# Recognition of ML1 by a designed minibinder

A tyrosine stands on one strand of the ML1 protein from Symbiodinium, offering an aromatic face and a hydroxyl to any partner. Around it lie further aromatic side chains, charged loops and a short helix. The binder set against this surface has 75 residues.

Target: MQEPKSKGARKRNASAAGFKKEFKPYHATSVPKDTDLAANATADEPPTTAMLRNIPSKFTQQSLLEEIDAEGFSGLYDFFYLPMDVRNKTNVGYAFVNFLEPDDMARFSRHFEGYRFKNNNSQKIATVSPAHVQGLKRNIQQLSKKAVLHFNKGQYKPVVFRNGERVDFEVMAKELD

Starting binder: SDELMVEVYESVRDEVLKVIESELIKKSKEVLMYAVLRSEEDEEFFEKVIKKMEEKGFKLSAKRYGDVVEAVFER

Structure prediction before any mutation:
């Protein structure tokens, strides 16, 4: 079921030459600027959950965590989720990490903003921002409600820790009931 | 219980449309979507998603981070 008719057959002829002028933002009603969003996350509760973006597509959960740990963050987070496109067997390009302390989240953000990944041939440069969903409990609860779930295998499940030890995601989610 | 998360990327477009028309959406007051938009076709698909969600009474608040849109639909 190809969707070539969604709307834009006539626009294709103009998009190369007048891309900026003909492209309408889909978020005209309420989308804030990226810089404005950082202020909202830190007003009264410093963030502990980071969104890491622009991840090279071949990173797996294991290989990305190995690099994060090698960069000095081992044992400092209790939640990690790298969404995977199970059909293409690649990550989707972003990940979420919840730190035990806000100062470590801040250090992670400074370290990985502008970071070039070492264990990959990609030229991608990482960026970091506070995540919309903050904290261990909220992140686990949100993922347990996820309608389109693609993590039936251990390597795709969110990684969670309790007292420094990895715990199965479903066990942790059940305890938060 | 009235919160829902949906991941939106090319290989799950049909599943996303099913969820939007499902009983899960009827029960939801807040839907969080992470959409990966790397092509014109991705952009057009997500515009269709937004329109369908707005027809169901949701208000969109979104942040764009390069190829990724974090979209919150609330009603």
């Amino acid at each position: 079921m190809q969707e070539p008719k969604s709307k834009g057959a006539r626009k294709r002829n103009a998009s190369a030459a007048g891309f900026k002028k003909e492209f309408k933002p889909y978020h005209a009603t309420s989308v804030p600027k990226d810089t404005d969003l950082a202020a909202n996350a830190t007003a009264d509760e410093p963030p502990t959950t980071a969104m890491l973006r622009n991840i090279p597509s071949k990173f797996t959960q294991q290989s990305l965590l190995e690099e994060i740990d090698a960069e000095g963050f081992s044992g400092l987070y209790d939640f990690f989720y790298l969404p995977m496109d199970v059909r293409n067997k690649t990550n989707v390009g972003y990940a979420f990490v919840n730190f035990l302390e806000p100062d470590d989240m801040a250090r992670f953000s400074r370290h990985f903003e502008g970071y070039r990944f070492k264990n990959n041939n990609s030229q991608k440069i990482a960026t970091v921002s506070p995540a919309h969903v903050q904290g261990l409990k909220r992140n686990i609860q949100q993922l347990s409600k996820k309608a389109v779930l693609h993590f039936n295998k251990g390597q795709y499940k969110p990684v969670v820790f309790r007292n420094g030890e990895r715990v199965d995601f479903e066990v942790m989610a059940k305890e938060l009931d | 219980s009235d919160e829902l998360m949906v991941e939106v990327y090319e290989s799950v477009r049909d599943e996303v449309l099913k969820v939007i028309e499902s009983e899960l959406i009827k029960k939801s007051k807040e839907v969080l979507m992470y959409a990966v938009l790397r092509s014109e076709e991705d952009e057009e698909f997500f515009e269709k998603v937004i329109k369908k969600m707005e027809e169901k009474g949701f208000k969109l608040s979104a942040k764009r981070y390069g190829d990724v849109v974090e979209a919150v639909f609330e009603r």

All structures here are predicted, and every verdict on binding is computed from them rather than measured. Each step changes the template, the best binder so far, and is compared with it.

## 1. E7R/L24I

The binder's E7, on strand 1, hydrogen-bonds to the target's Y81 and rests against P83, while L24 on helix 2 grazes the target's A147. Engineered into the template, E7R/L24I loosens predicted binding greatly. No reliable pose emerges, so blaming the charge reversal is only an inference.

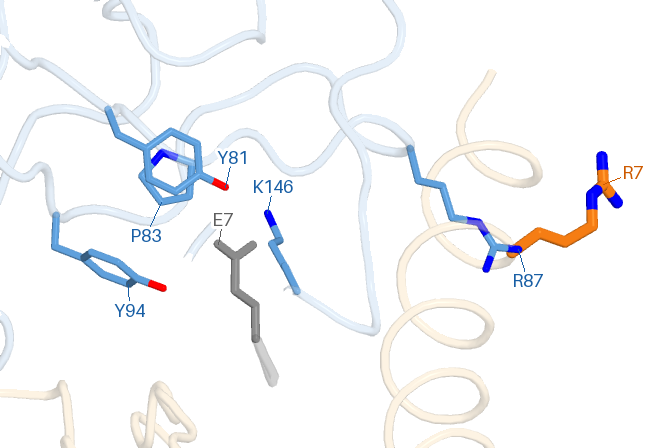
E7R overlaid on the template's pose near target Y81, P83 and K146, with the old side chain gray, the new one orange and target residues blue. These views use one predicted model apiece and draw its polar contacts as dashes; the discussion ignores those that don't recur across predictions.

## 2. E7L/Y65L

Leucine replaces both E7, the partner of target Y81, and Y65, which lies against target R53 from strand 3. When these changes enter the binder, predicted affinity falls steeply. L65 still meets R53, but L7 finds no lasting partner and its strand neighbors lose contacts. The missing hydrogen bond to Y81 is a plausible cause.

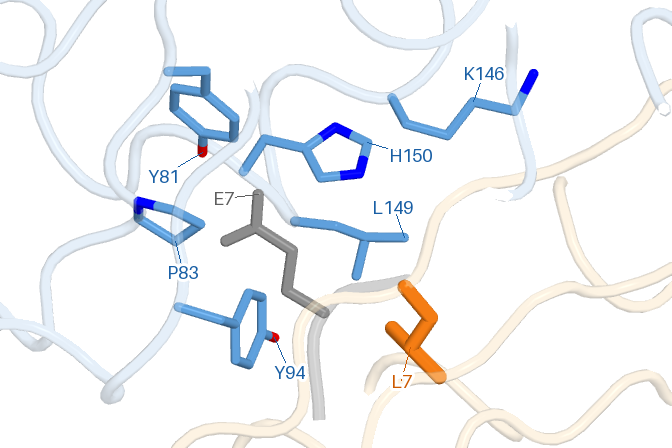
E7L near target Y81, P83 and Y94.

## 3. S11D/E70Y

The binder's loop residue S11 hydrogen-bonds to target D85 and touches R87; E70, on strand 4, lies against target H132. In the S11D/E70Y variant, the modelled interaction is much weaker. Y70 keeps the histidine contact. D11 forms a salt bridge with R87 but brings its negative charge close to D85, which may outweigh the gain.

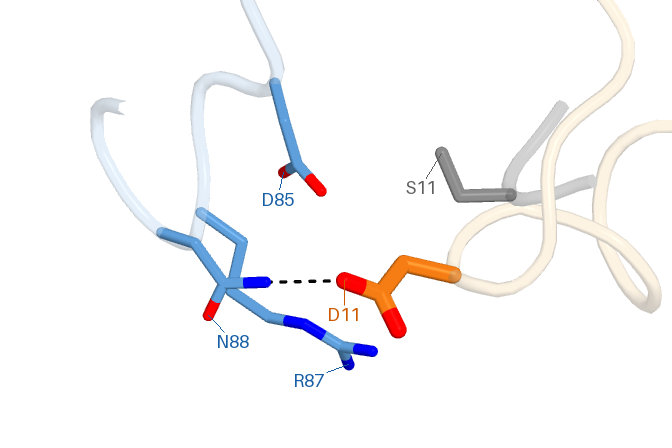
S11D beside target D85, R87 and N88.

## 4. S11K/K63G

Here S11, the partner of target D85, becomes lysine, and strand 3 loses the K63 side chain that covers target L37. The prediction is that the pair hurts binding badly. The binder has no dependable placement. Lysine might suit D85 yet repel neighboring R87, and glycine may loosen the strand.

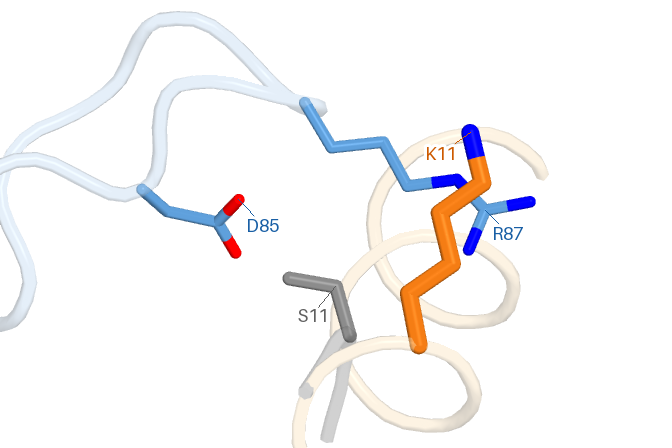
S11K overlaid on the template's pose beside target D85 and R87.

## 5. E7S/L32I

E7 shrinks to serine opposite target Y81, and L32, which leans on target H132 from strand 2, becomes isoleucine. With E7S/L32I, the binder is expected to bind far less avidly. I32 retains its contact, while S7 hydrogen-bonds to target Y94 in a shifted pose. Serine is probably too short to stand in for glutamate.

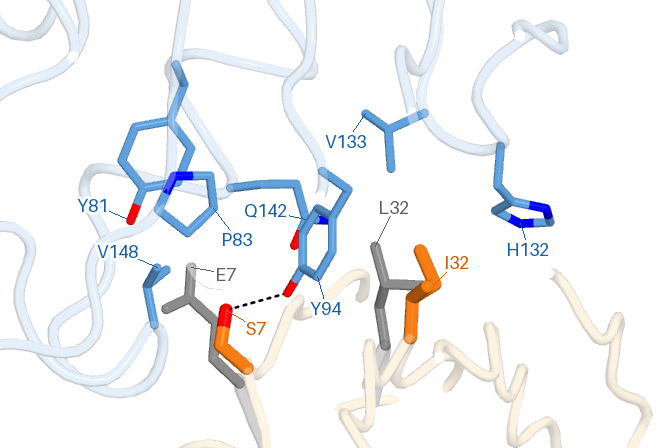
E7S and L32I near target Y81, Y94 and H132.

## 6. E7W/R64F

Tryptophan takes the place of E7 against target Y81 and P83, and phenylalanine replaces R64, a strand 3 residue with no stable contact. Built into the template, the pair sharply loosens computed binding. W7 spreads over the target's Y81, P83, Y94, F96 and L149, and F64 reaches its F23 and K24. Broad packing apparently cannot replace the carboxylate's hydrogen bond, though R64F may share the blame.

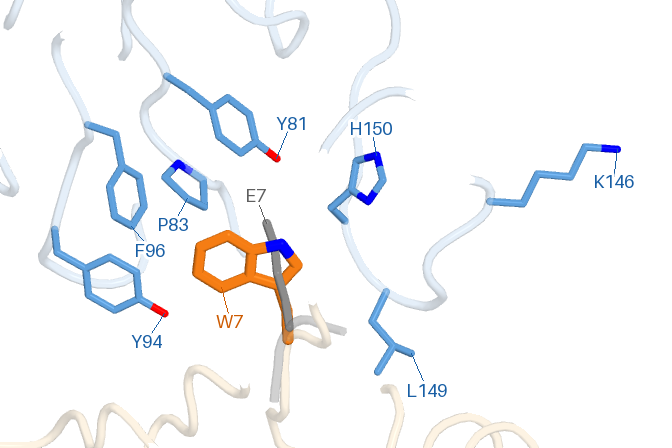
E7W among target Y81, P83, Y94, F96 and L149.

## 7. L32G/E70A

The binder's L32 and E70 both lie against target H132. When they are cut back to glycine and alanine, predicted affinity drops a long way. The model gives no trustworthy pose. Uncovering the histidine, or weakening strand 2 with glycine, could be responsible.

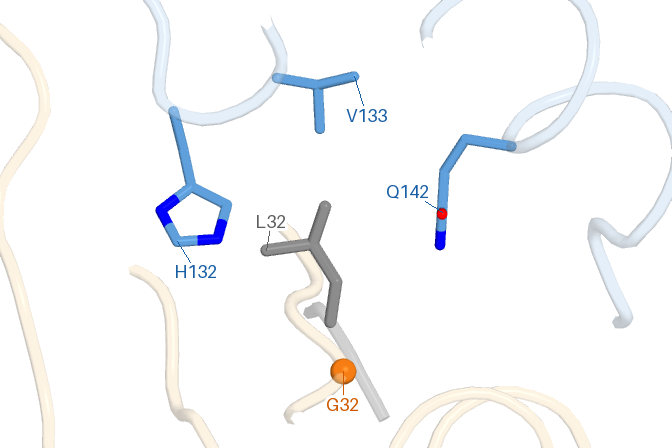
L32G overlaid on the template's pose near target H132, V133 and Q142.

## 8. E30L/Y65D

E30, on the binder's strand 2, only brushes target H132, while Y65 rests on target R53. In the E30L/Y65D variant, the predicted interaction is roughly preserved. L30 has no steady contact, and D65 forms a salt bridge with R53. That pairing may offset the lost ring and the strand 4 contacts that slip off H132. The starting binder remains the template.

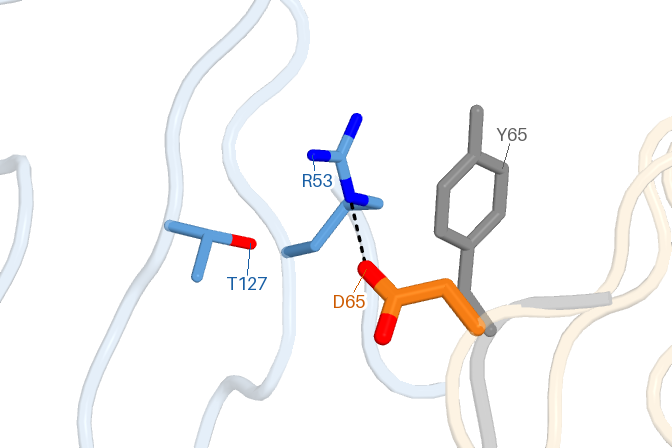
Y65D near target R53 and T127, with the old binder overlaid on the new pose.

## 9. M5Y/A62L

M5, on the binder's strand 1, sits against Q142 and L143 of the target's helix; A62, on strand 3, has no regular partner. The computed verdict is that M5Y/A62L helps binding. Y5 keeps the helix contacts and adds target K146, and its backbone hydrogen-bonds to the backbones of K145 and A147. L62 just reaches target F23. A better-seated strand 1 is a likely reason, although the changes are not separated. Both enter the template.

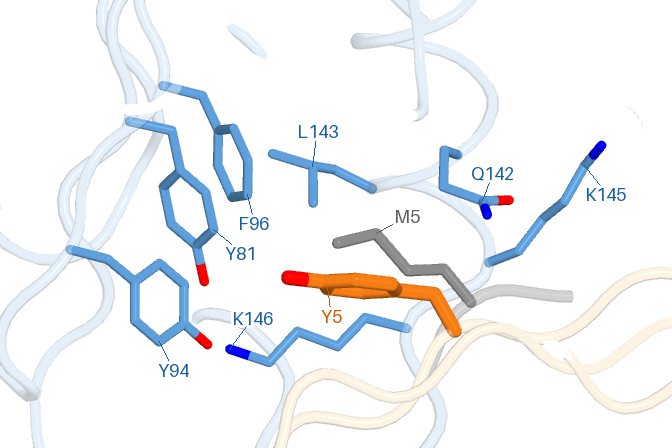
M5Y near target Q142, L143, K145 and K146.

## 10. L4F/F46Y

The binder's L4 skims target Q142, K145 and A147, and F46 on helix 3 makes no lasting contact. With L4F/F46Y, the binder is predicted to bind less avidly. F4 touches only lightly and Y46 gains nothing, while neighboring Y5 loses its backbone hydrogen bonds. The larger ring may push strand 1 out of position.

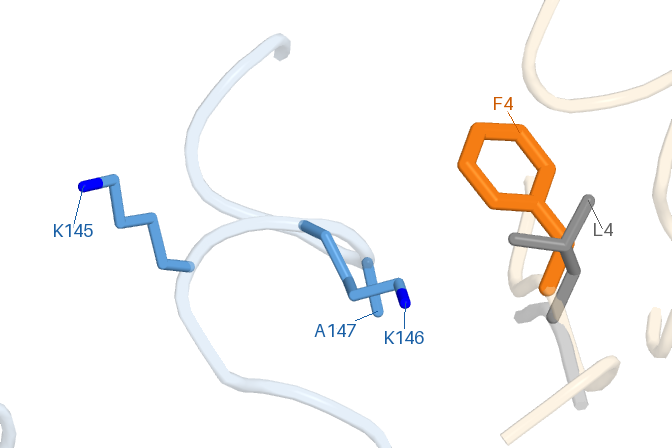
L4F beside target K145, K146 and A147.

## 11. V36L/I50V

V36, on the binder's strand 2, fits against target V92 and Y94; I50, on helix 3, meets target F23. Introduced into the template, V36L/I50V loosens predicted binding. L36 touches V92 alone, V50 loses contact, and the binder's R38 gives up its hydrogen bond to the V92 backbone. Compact valine may suit position 36 better, but the shortening at 50 could also matter.

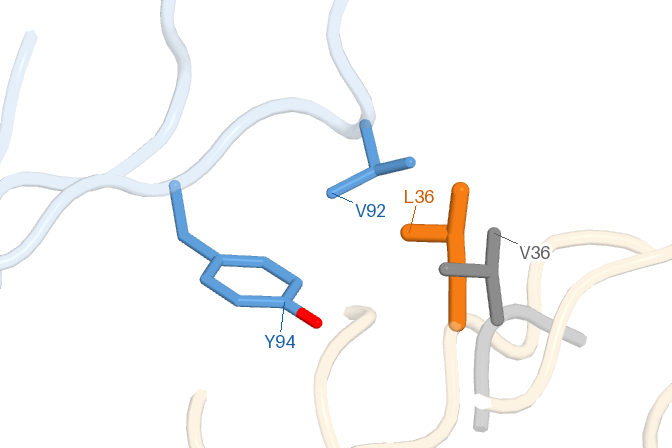
V36L beside target V92 and Y94.

## 12. E7V/E47V

In the current template, E7 forms a salt bridge with target K146 besides contacting Y81 and P83. E47, on helix 3, has no stable partner. When both become valine, computed affinity falls heavily. V47 adds no contact, V7 merely grazes the site, and the binder's Y5 loses its backbone bonds. The carboxylate seems to help hold strand 1 in place.

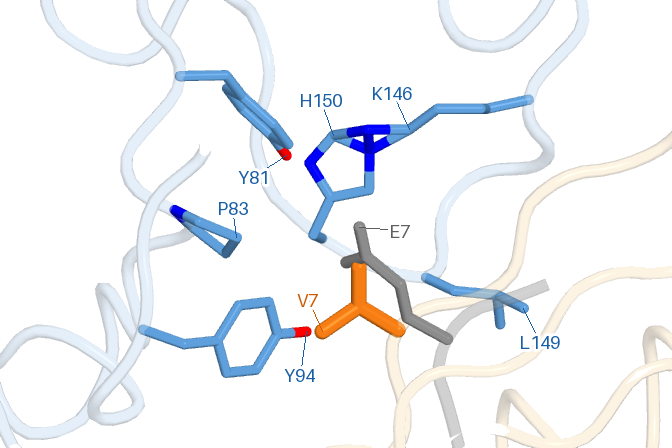
E7V near target Y81, P83, Y94 and K146.

## 13. L32K/E43Q

The binder's L32 now lies against target H132 and Q142, and E43 on helix 3 brushes target A16. In the L32K/E43Q variant, the modelled interaction is greatly weakened. K32 hydrogen-bonds to H132 but leaves Q142, while Q43 reaches the target's F23 and K21 backbone. These gains do not explain the result; a charge may sit poorly where leucine packed.

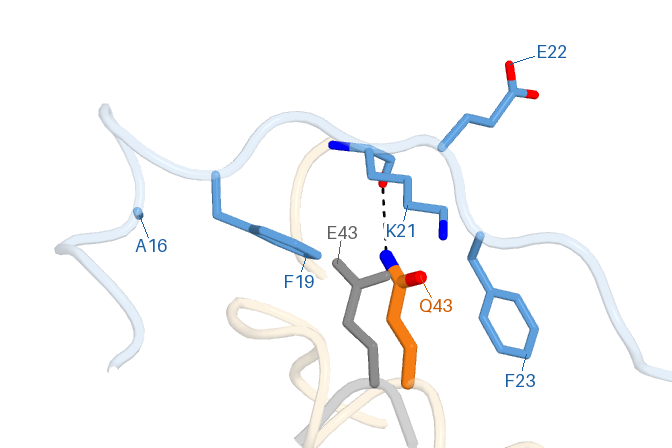
E43Q near target A16, K21 and F23.

## 14. E15R/E74W

E15, on the binder's helix 1, lightly touches target V148, and E74 on strand 4 has no steady contact. In the prediction, E15R/E74W looks about neutral for binding. R15 lies along target V148 and L149, while W74 finds no partner. The added packing seems to count for little, and the template stands.

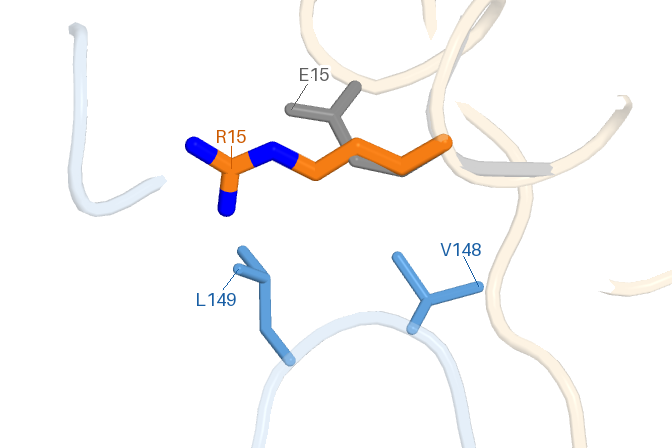
E15R beside target V148 and L149, with the old binder overlaid on the new pose.

## 15. Y34V/I50V

Y34, on the binder's strand 2, covers target M51, Y94 and F96, and I50 meets target F23. With valine at both positions, the binder is expected to bind less avidly. V34 reaches only Y94, and V50 moves to target Y26. Valine probably leaves the hydrophobic patch underfilled, though I50V again clouds the attribution.

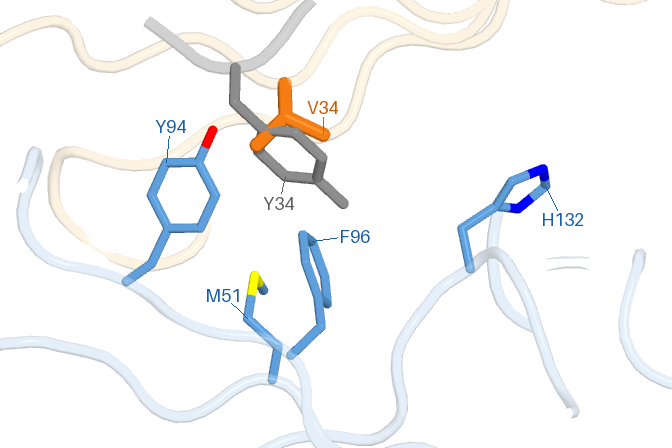
Y34V near target M51, Y94 and F96.

## 16. E30Y/E70A

The binder's E30 grazes target H132, and E70 lies against it. When E30Y/E70A goes into the binder, predicted affinity rises. Y30 lightly touches target H132 and Q142, and A70 just reaches L37. The pose shifts, bringing binder E47, S61 and L62 onto target S30, L37 and P32, respectively. The benefit may come from this resettling, and E70A is evidently tolerable here, with the binder's L32 intact. Both changes join the template.

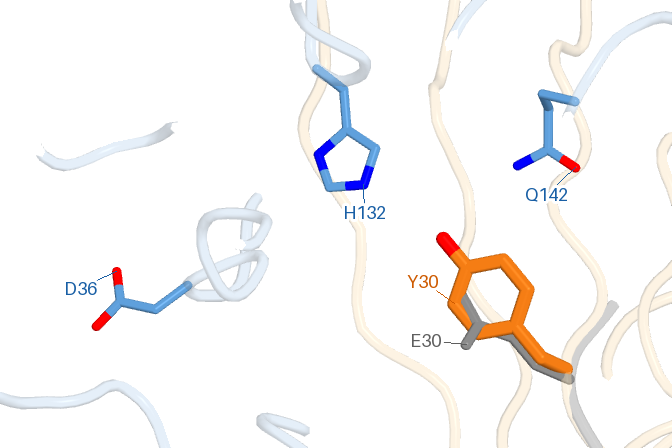
E30Y near target D36, H132 and Q142.

## 17. Y5M/V72L

The binder's Y5 contacts target Q142, L143 and K146, while V72 on strand 4 sits against target L37 and H132. In the Y5M/V72L variant, the computed interaction is weakened. M5 keeps the backbone hydrogen bonds but loses K146, and L72 leaves H132 and only skims L37 and A38. Either loss of packing could contribute.

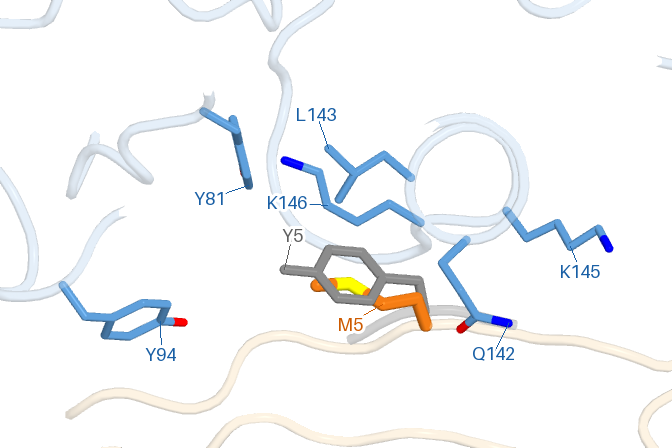
Y5M near target Q142, L143 and K146.

## 18. Y5F/V72L

This step removes the hydroxyl from Y5, beside target Q142, L143 and K146, and again lengthens V72, beside target L37 and H132. The pair is predicted to hurt binding severely. F5 keeps the tyrosine's contacts, but L72 moves to target F19, and strand 3 loses contacts with target L37 and V31. Leucine may dislodge this flank. Since methionine fares better alongside the same V72L, a ring at position 5 is apparently not enough, for reasons the contacts leave unclear.

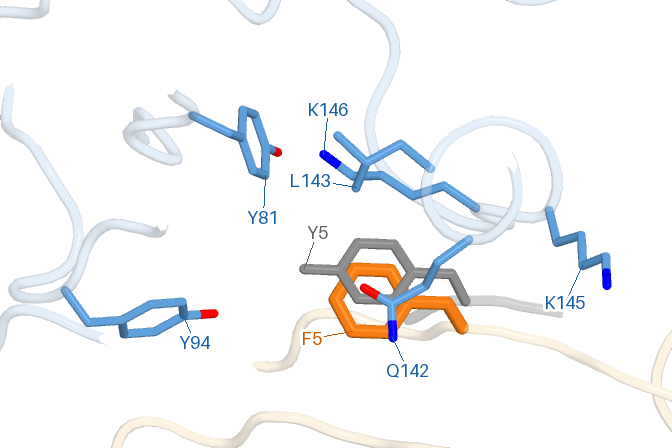
Y5F near target Q142, L143 and K146.

## What the target favors

The best design comes from step 16, carries M5Y/E30Y/A62L/E70A, and is predicted to bind far better than the start.

Final binder: SDELYVEVYESVRDEVLKVIESELIKKSKYVLMYAVLRSEEDEEFFEKVIKKMEEKGFKLSLKRYGDVVAAVFER

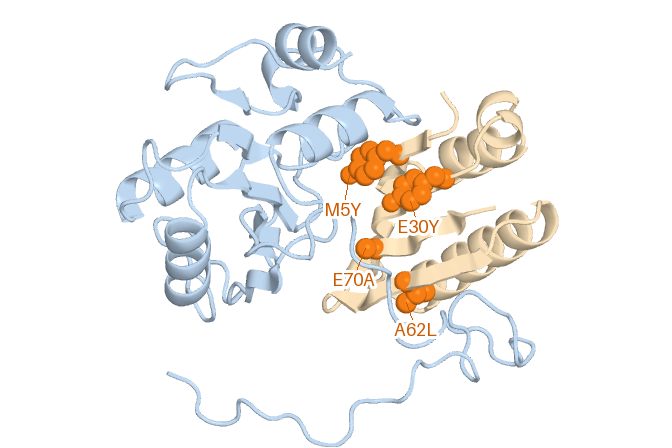
The final complex, with the target pale blue, the binder pale orange and the changed side chains as orange spheres.

The predictions favor glutamate at binder position 7, hydrogen-bonded to target Y81 and paired with K146. Every replacement tried belongs to a much poorer variant. Nearby, they favor tyrosine at 5 against the target's helix, its backbone bonded to K145 and A147, and a small, neutral serine at 11 between target D85 and R87.

On the binder's strand 2, the preferred side chains are leucine at 32 against target H132, tyrosine at 34 over M51, Y94 and F96, and valine at 36 against Y94. Strand 3 and the binder's V72 hold the target loop around V31 and L37, and position 65 appears to accept tyrosine or aspartate opposite target R53.

The models discourage charge at binder positions 11 and 32, glycine in the contacting strands, and extra bulk at 4, 36 and 72. Because the changes come in pairs, each preference remains an inference.